A nanobody against an ImmA/IrrE family metallo-endopeptidase

The target was an ImmA/IrrE family metallo-endopeptidase from Bacilli, possibly a single domain of the protein.

Target sequence: MFDGYIRKISSELNVKIAYLDLTEDDAHYLPTLDIIVVNQNLSEFEQQKAIVHELAHAALHKNEHKLYMVTSRMHRRMENEANNCLIEQLVYHYKEYTEPENANWLDFMERYDVEPEHEFIVKEVMTSAYYGSEQFISFVD

Starting nanobody (VHH), numbered sequentially along the chain: QVQLVETGGGLVQPGGSLRLSCTASGFAVIRKMMTWYRQAPGKQRELVAVILAGDGGTNYTDSVRGRFTISRDNTKNMVYLQMNSLKPEDTAVYYCNVDLKDSWGQGTQVTVSS

Predicted starting complex, target first:
């Protein structure tokens, strides 16, 4: 599903990916070595989602690693940003296979196993993806 | 049983070189992610270099990139850290590690001092 995206972004960021037997986490980005470790026991789809999420950390948060560990608010902000990147990539994939007249945010969330807490951003990203640039989202009705 | 033994440390002048060795037993180093860490006095243990399983390649922290080279000898089941252009800030106890597990050898002391 995301093989091309993962290869492109990991190459651009010079990030390597290792598959290990992790006990607690799906994946983890190690900024000091620019590696992503991912749990080898996950399904291919779950591994790809985890890798896309960690690539967002590599792209956006590499120099903020210390801030990530310092406060709950910074931790939540950075995780929200990484999840938004993942949702954007999932929506781009969904759009390739789903015409606008069939697009449905609930169908999307069920198809990609997206947690309910992300409903708001899913609706925003899908609206932007199907109906134009960020400026067009401001039109109500 | 899994064991890691670090050797090759010592006292060296700035600009000098050392080669650290990690002797592994209980697993094959080619099949594992092998990492060098270091810990300076009063500081947390930090990552230095990684060599991935098989043909996965290597990577380094920015502070050592271009100066240090991680490699392995699959026949001897050993991992090496070639350290060139050593600086006083490289002074630390160096540890090798497998698959990021919380299991550590004694390490080997590297001291860079004029």
């Amino acid at each position: 599903m995301f093989d091309g995206y993962i290869r492109k972004i990991s190459s651009e960021l010079n990030v390597k990916i290792a598959y290990l037997d992790l006990t607690e986490d799906d994946a983890h980005y190690l900024p000091t070595l620019d590696i992503i470790v991912v749990n080898q026991n996950l399904s291919e789809f779950e591994q790809q989602k985890a890798i896309v999420h960690e690539l967002a950390h590599a792209a956006l948060h590499k120099n903020e690693h210390k801030l990530y560990m310092v406060t709950s608010r910074m931790h939540r902000r950075m995780e929200n940003e990484a999840n938004n990147c993942l949702i954007e990539q999932l929506v781009y994939h969904y759009k390739e296979y789903t015409e606008p007249e069939n697009a449905n945010w609930l169908d999307f969330m069920e198809r990609y196993d997206v947690e309910p807490e992300h409903e708001f951003i899913v609706k925003e990203v899908m609206t932007s993806a199907y109906y134009g640039s960020e400026q067009f989202i401001s039109f109500v009705d | 049983q899994v064991q890691l033994v670090e050797t090759g440390g010592g006292l060296v002048q700035p600009g000098g070189s050392l080669r650290l060795s990690c002797t592994a037993s209980g697993f094959a180093v080619i099949r594992k992610m092998m990492t060098w860490y270091r810990q300076a006095p009063g500081k947390q243990r930090e990552l230095v270099a990684v060599i991935l399983a098989g043909d996965g390649g290597t990577n380094y922290t920015d502070s050592v990139r271009g100066r240090f080279t991680i490699s392995r000898d699959n026949t001897k089941n050993m991992v090496y850290l070639q350290m060139n252009s050593l600086k006083p800030e490289d002074t630390a106890v160096y540890y090798c590690n497998v698959d990021l597990k919380d299991s550590w050898g004694q390490g080997t002391q590297v001291t860079v001092s004029s």

All structures and changes in binding described here were predicted by computation, and none was measured.

1. The first trial, V29H in CDR1, gave a poorer predicted binder than the starting design. The nanobody's Val29 had made no consistent contact with the target, and with histidine in its place the complex could not be modelled reliably. The contacts did not explain why exchanging a small hydrophobic side chain for a polar ring mattered here. The starting design was kept.

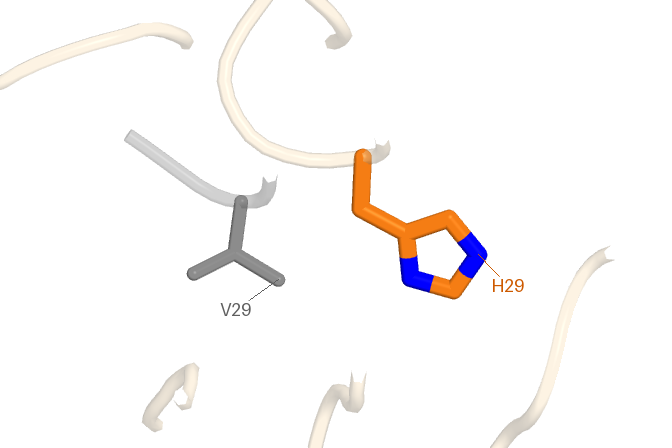
The V29H site, with no target residue near enough to draw; in the close-ups, old side chains are gray, new ones orange and target residues blue. The close-ups each come from a single predicted structure, whose polar contacts are dashed; the text goes by what most predictions agree on, which may be fewer bonds.

2. G57R, in CDR2, made the starting design a poorer predicted binder. Gly57 had only grazed the target's Lys16, and the arginine variant had no dependable placement on the target. Arginine would bring a positive charge close to that of the lysine, so repulsion was a plausible cause, although it could not be checked against a reliable structure. The mutation was discarded.

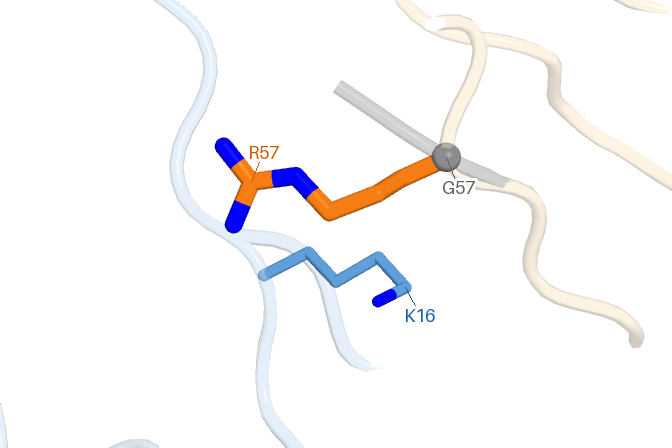
G57R near the target's Lys16, with the variant superimposed on the earlier design's pose.

3. Together, I30S, G54P, D99N and D102S produced a poorer predicted binder. Of the nanobody residues replaced, only Asp99 in CDR3 had a regular contact, lying against the target's Leu20; Ile30, Gly54 and Asp102 had none. Asparagine preserves the size of aspartate but removes its charge, while proline restricts a loop's backbone. The variant's binding mode was uncertain, and the decline could not be assigned to any one mutation. None was retained.

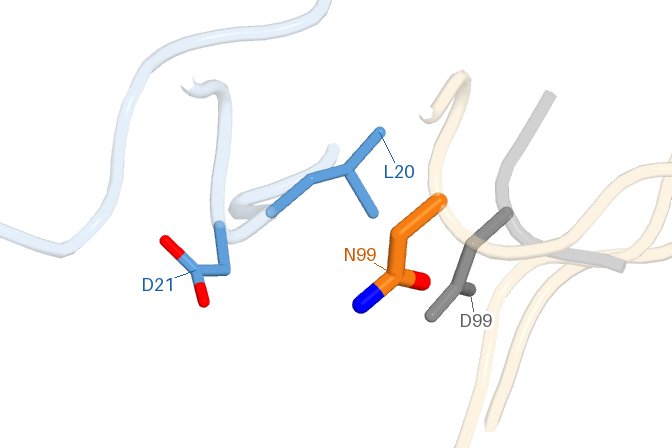
D99N with the target's Leu20 and Asp21.

4. The combination of L52K, G57P and L100R was also a poorer predicted binder than the starting design. In CDR2, Leu52 had rested against the target's Lys16, with Gly57 just reaching it, and in CDR3, Leu100 had lain against the target's Leu20 and Val37. No trustworthy complex emerged for the variant. Placing lysine beside a lysine, or arginine on a hydrophobic surface, could each have been unfavorable, as could stiffening CDR2 with proline. The trial did not separate these possibilities, and the set was dropped.

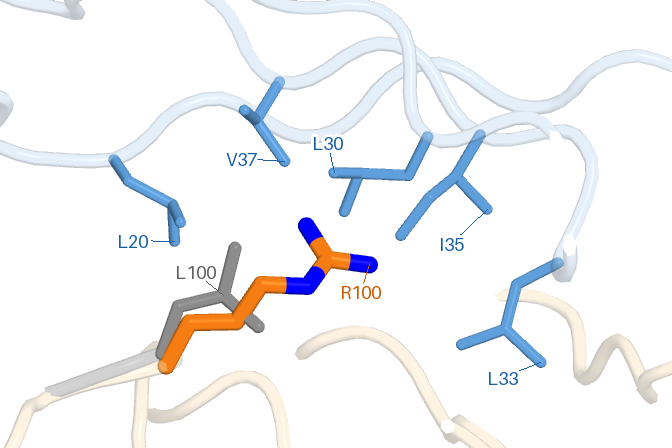
L100R with the target's Leu20, Leu30, Leu33, Ile35 and Val37, the variant being overlaid on the earlier design's pose.

5. With G57S, the design was about as good a predicted binder as before. Serine brushed the target's Lys16 just as glycine had. This suggested that the position did not strictly need glycine's flexibility, but that a small polar side chain added little. The starting sequence remained the best design so far.

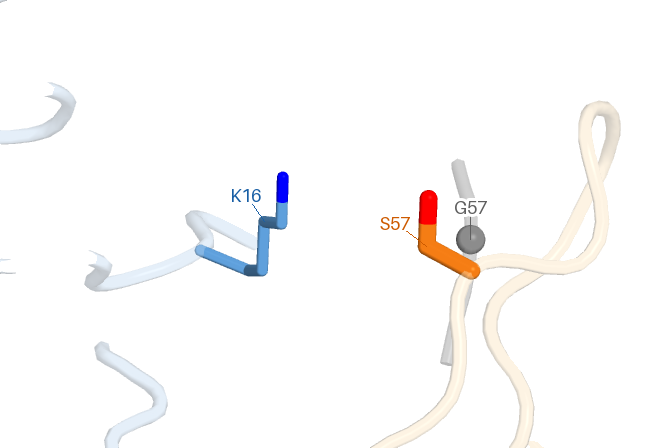
G57S beside the target's Lys16.

6. Introducing V29H, L52Y and G57W together yielded a better predicted binder. In CDR2, Tyr52 kept the leucine's contact with the target's Lys16 and extended to Ala18, while Trp57 settled against the target's Lys16 and Ile35. His29, like the valine, had no lasting contact. Elsewhere, the nanobody's Asp55 formed a salt bridge with Lys16, and its Lys32 met the target's Leu20 and hydrogen-bonded to Gln40. In exchange, the nanobody's Met33 and Val50 lost touch with the target's Ile35, and its Thr61 with Thr32. Broad aromatic rings can cover both hydrophobic strand residues and the aliphatic stem of a lysine, leaving the charged tip free to pair with a carboxylate. That offered a likely explanation, particularly as V29H alone had been unfavorable, but neither aromatic mutation was tested by itself. All three mutations were carried forward.

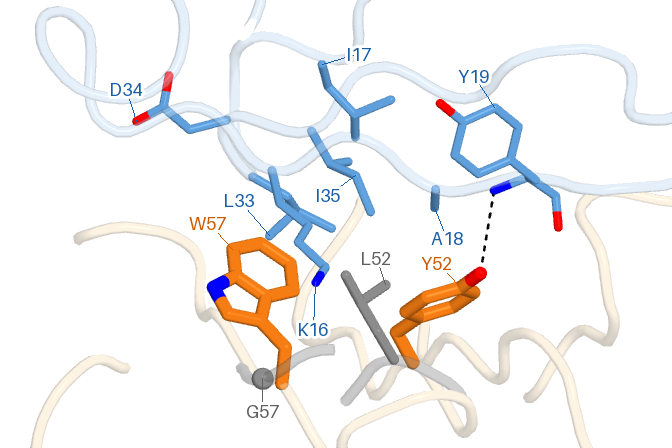
L52Y and G57W with the target's Lys16, Ile17, Ala18, Tyr19, Leu33, Asp34 and Ile35.

7. Adding Y52F, N59Y and L100W gave a much poorer predicted binder than the best design so far. Tyr52 had lain against the target's Lys16 and Ala18. Asn59, also in CDR2, had touched the target's Leu33 and hydrogen-bonded to its backbone, and Leu100 had nestled among the target's Leu20, Leu30 and Val37. The variant could not be positioned with confidence. It lacked the hydroxyl at position 52 and the amide at 59, and it put a much larger ring at 100, where crowding was possible. Which change mattered most was unresolved, and all were discarded.

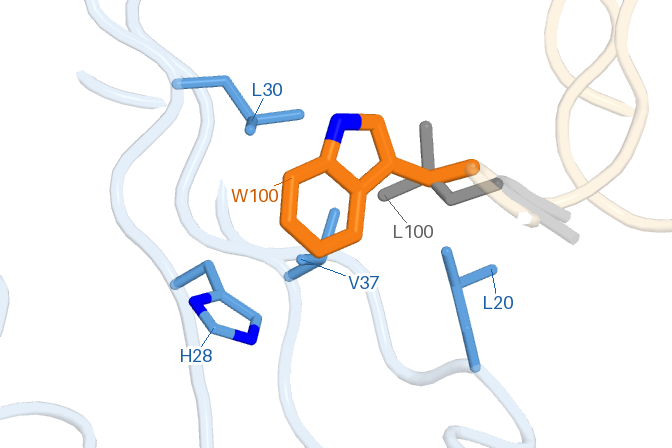
L100W with the target's Leu20, His28, Leu30 and Val37.

8. N59H alone resulted in a poorer predicted binder. Histidine stayed against the target's Leu33, but its hydrogen bond went to the backbone of the target's Thr32 instead of that of Leu33. Farther away, the nanobody's Lys32 lost contact with the target's Leu20, and Leu100 with Leu30. The imidazole may have shifted the nanobody enough to loosen these contacts without adding much hydrophobic coverage of its own. Asn59 was kept.

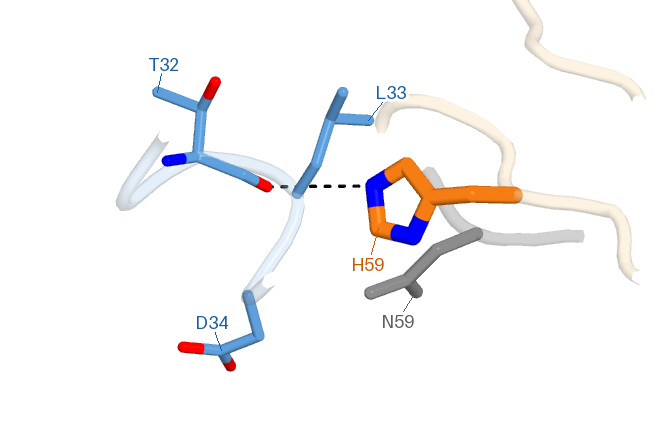
N59H with the target's Thr32, Leu33 and Asp34.

9. A variant bearing K32R, M33L, W57M and D99G was a much poorer predicted binder. In CDR1, Lys32 had contacted the target's Leu20 and hydrogen-bonded to Gln40, and Met33 had rested on Leu20 and Val37. Trp57 had covered the target's Lys16 and Ile35, whereas Asp99 had only skimmed Leu20. The new complex was too uncertain to interpret. Although K32R and M33L are chemically conservative, the set altered interface residues in every CDR, removing a broad ring and making CDR3 more flexible. No single cause could be identified, and the set was not adopted.

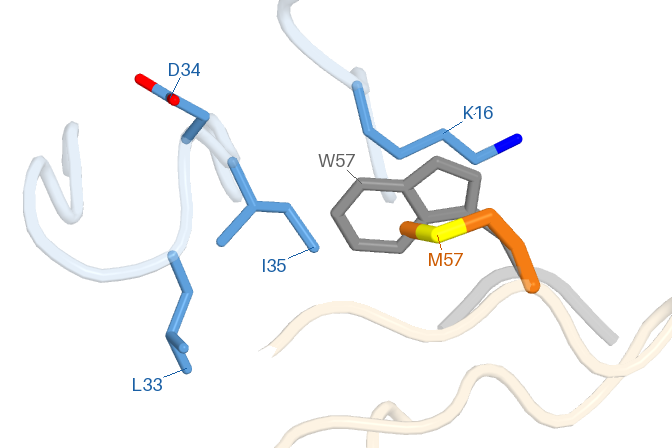
W57M with the target's Lys16, Leu33, Asp34 and Ile35, shown with the variant laid over the earlier design's pose.

10. The single mutation D99Y made a much poorer predicted binder. Asp99 had touched the target's Leu20 only lightly, yet the tyrosine variant had no reliable binding mode. So marginal a contact did not account for so large a decline. The ring may have been too bulky for the site, or the aspartate may have helped to shape CDR3. Asp99 stayed in place.

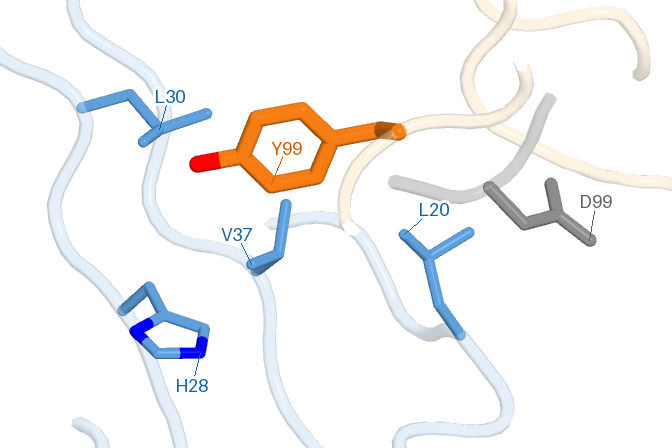
D99Y with the target's Leu20, His28, Leu30 and Val37.

11. L100F led to a poorer predicted binder. Phenylalanine reached the same target residues as leucine had, namely Leu20, Leu30 and Val37, but the nanobody's Met33 lost its contact with Val37. The larger, flat side chain may have displaced its neighbor while finding no new surface. Taken with the arginine and tryptophan variants, both of which carried other mutations, this suggested that the site suited a medium-sized aliphatic residue. Leu100 was retained.

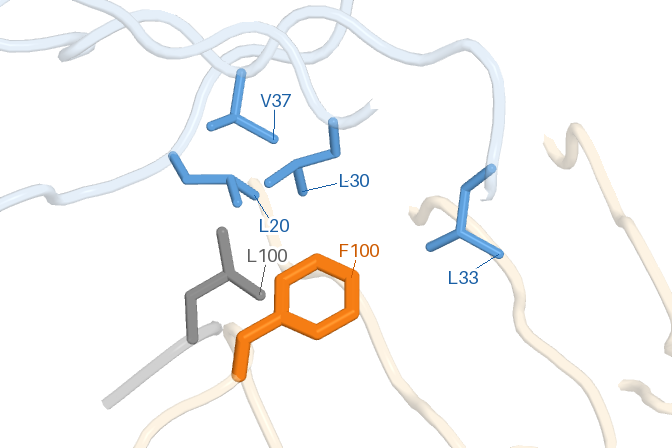
L100F with the target's Leu20, Leu30, Leu33 and Val37.

12. I30K, in CDR1, gave a better predicted binder. Neither isoleucine nor lysine contacted the target consistently, so the contacts left the gain unexplained. One possibility was that lysine suited an exposed loop position better than a hydrophobic residue did. The variant became the best design so far.

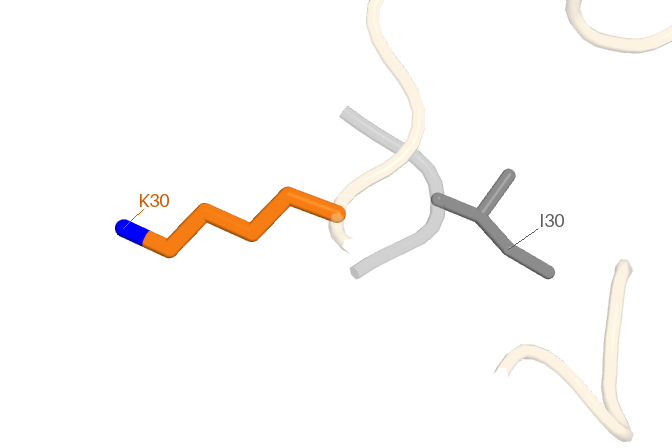
The I30K site, with no target residue close enough to be shown.

13. R31K, K32N, N59W and D102S, applied together, produced a better predicted binder. Trp59 gave up the asparagine's hydrogen bond to the backbone of the target's Leu33 and instead spread over Thr32 and Leu33. Asn32 only grazed the target's Leu20 and, in this model, lacked the lysine's hydrogen bond to Gln40. Positions 31 and 102 had no persistent contact before or after. In CDR3, Asp99 gained a hydrogen bond to the backbone of the target's Asp21, and Lys101 formed a salt bridge with its side chain. Tyr52 gained contact with the target's Leu20 but left Lys16, and Met33 left Val37. Wider coverage by the indole and the new polar pairing at Asp21 may have outweighed the losses, though no mutation could be credited individually. The hydrogen bond from position 59 appeared dispensable in this setting. The whole set was carried forward.

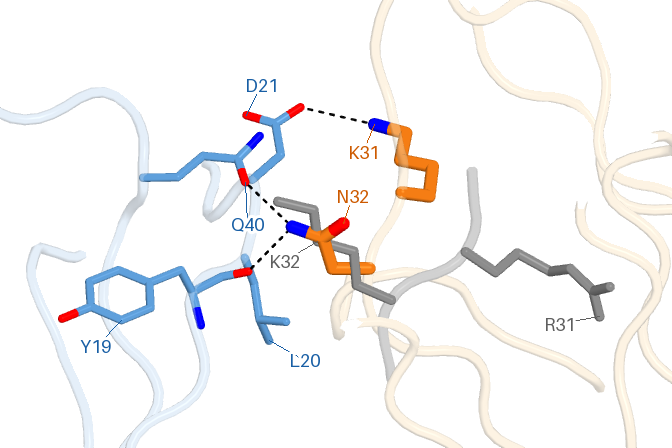
K32N and R31K with the target's Tyr19, Leu20, Asp21 and Gln40.

14. With G54P in CDR2, the design was a better predicted binder. Proline made no regular contact with the target, and neither had glycine. However, the nanobody's Tyr52 returned to the target's Lys16, the backbone of Lys30 hydrogen-bonded to the target's Gln40, and Lys31 came to rest against Asp21. Proline may have held CDR2 in a shape that seated both it and the neighboring CDR1 more favorably. The same mutation had been part of the unfavorable set in trial 3, but with other changes and in a different background. Here it was kept.

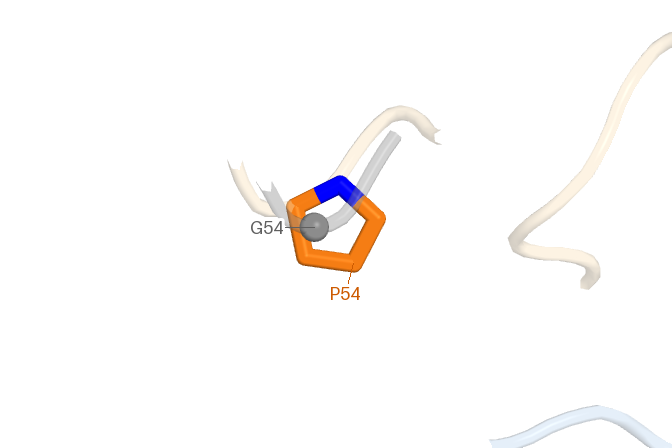
The G54P site, with no target residue within drawing distance.

15. W57Q gave a much poorer predicted binder than the best design so far. Glutamine still reached the target's Lys16 but lost the tryptophan's contact with Ile35. Because this was the only mutation, it offered direct support for the value of Trp57, whose large ring probably served to span the lysine's stem and the isoleucine. Glycine, serine and glutamine all failed to reach Ile35. Trp57 was retained.

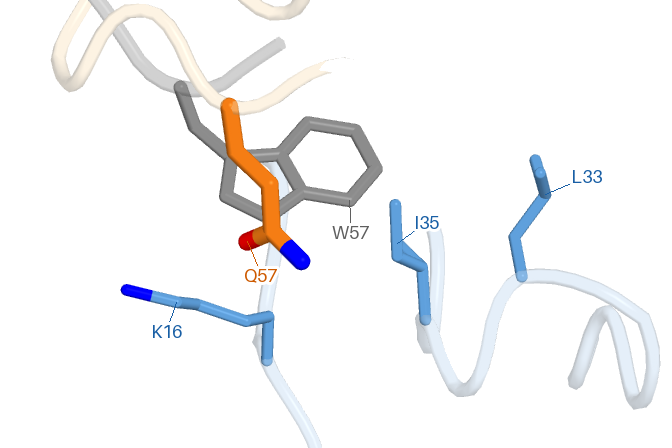
W57Q with the target's Lys16, Leu33 and Ile35.

16. Combining K30P, Y52S and D99T made a much poorer predicted binder. The backbone of Lys30 had hydrogen-bonded to the target's Gln40. Tyr52 had covered the target's Lys16, Ala18 and Leu20 and hydrogen-bonded to the backbone of Tyr19, while Asp99 had lain against Leu20 and bonded to the backbone of Asp21. No dependable complex was obtained for the variant. Proline constrains the backbone and lacks an amide hydrogen, serine has neither the surface nor the reach of tyrosine, and threonine lacks a carboxylate. Any of these could have contributed, and the mutations were discarded.

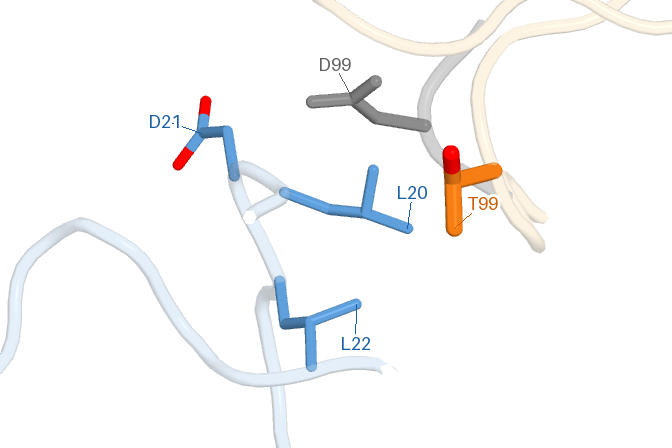
D99T with the target's Leu20, Asp21 and Leu22, the variant being superimposed on the earlier design's pose.

The best design overall came from trial 14 and carried V29H, I30K, R31K, K32N, L52Y, G54P, G57W, N59W and D102S. It was a much better predicted binder than the starting nanobody, although its interface was modelled with only moderate confidence.

Final sequence: QVQLVETGGGLVQPGGSLRLSCTASGFAHKKNMMTWYRQAPGKQRELVAVIYAPDGWTWYTDSVRGRFTISRDNTKNMVYLQMNSLKPEDTAVYYCNVDLKSSWGQGTQVTVSS

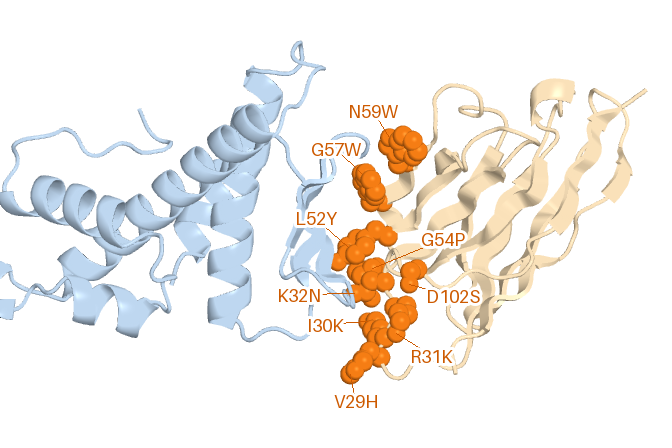
The whole final complex, with the target in pale blue, the nanobody in pale orange and side chains that differ from the start as orange spheres.

The predictions favored covering the target's strands and adjoining loop with aromatic residues from CDR2: Tyr52 over Lys16, Ala18 and Leu20, with a hydrogen bond to the Tyr19 backbone; Trp57 across Lys16 and Ile35; and Trp59 over Thr32 and Leu33. Of these, Trp57 had the most direct support. Aliphatic side chains completed the hydrophobic surface, with the nanobody's Leu100 against Leu20 and Val37, Met33 against Leu20, and Val50 and framework Leu47 against Leu33.

Around this surface, the predictions favored complementary charges and hydrogen bonds. In the final model, the nanobody's Asp55 paired with the target's Lys16, and its Lys31 and Lys101 with Asp21, which His29 also touched. The nanobody's Asp99 bonded to the Asp21 backbone, Asn32 to the Tyr19 backbone and Gln40, and the Lys30 backbone to Gln40. Lysine at 30 and proline at 54 were each favored, apparently for indirect reasons. The predictions argued against arginine or glutamine at nanobody position 57, histidine at 59, tyrosine at 99, and enlarging Leu100 to an aromatic residue.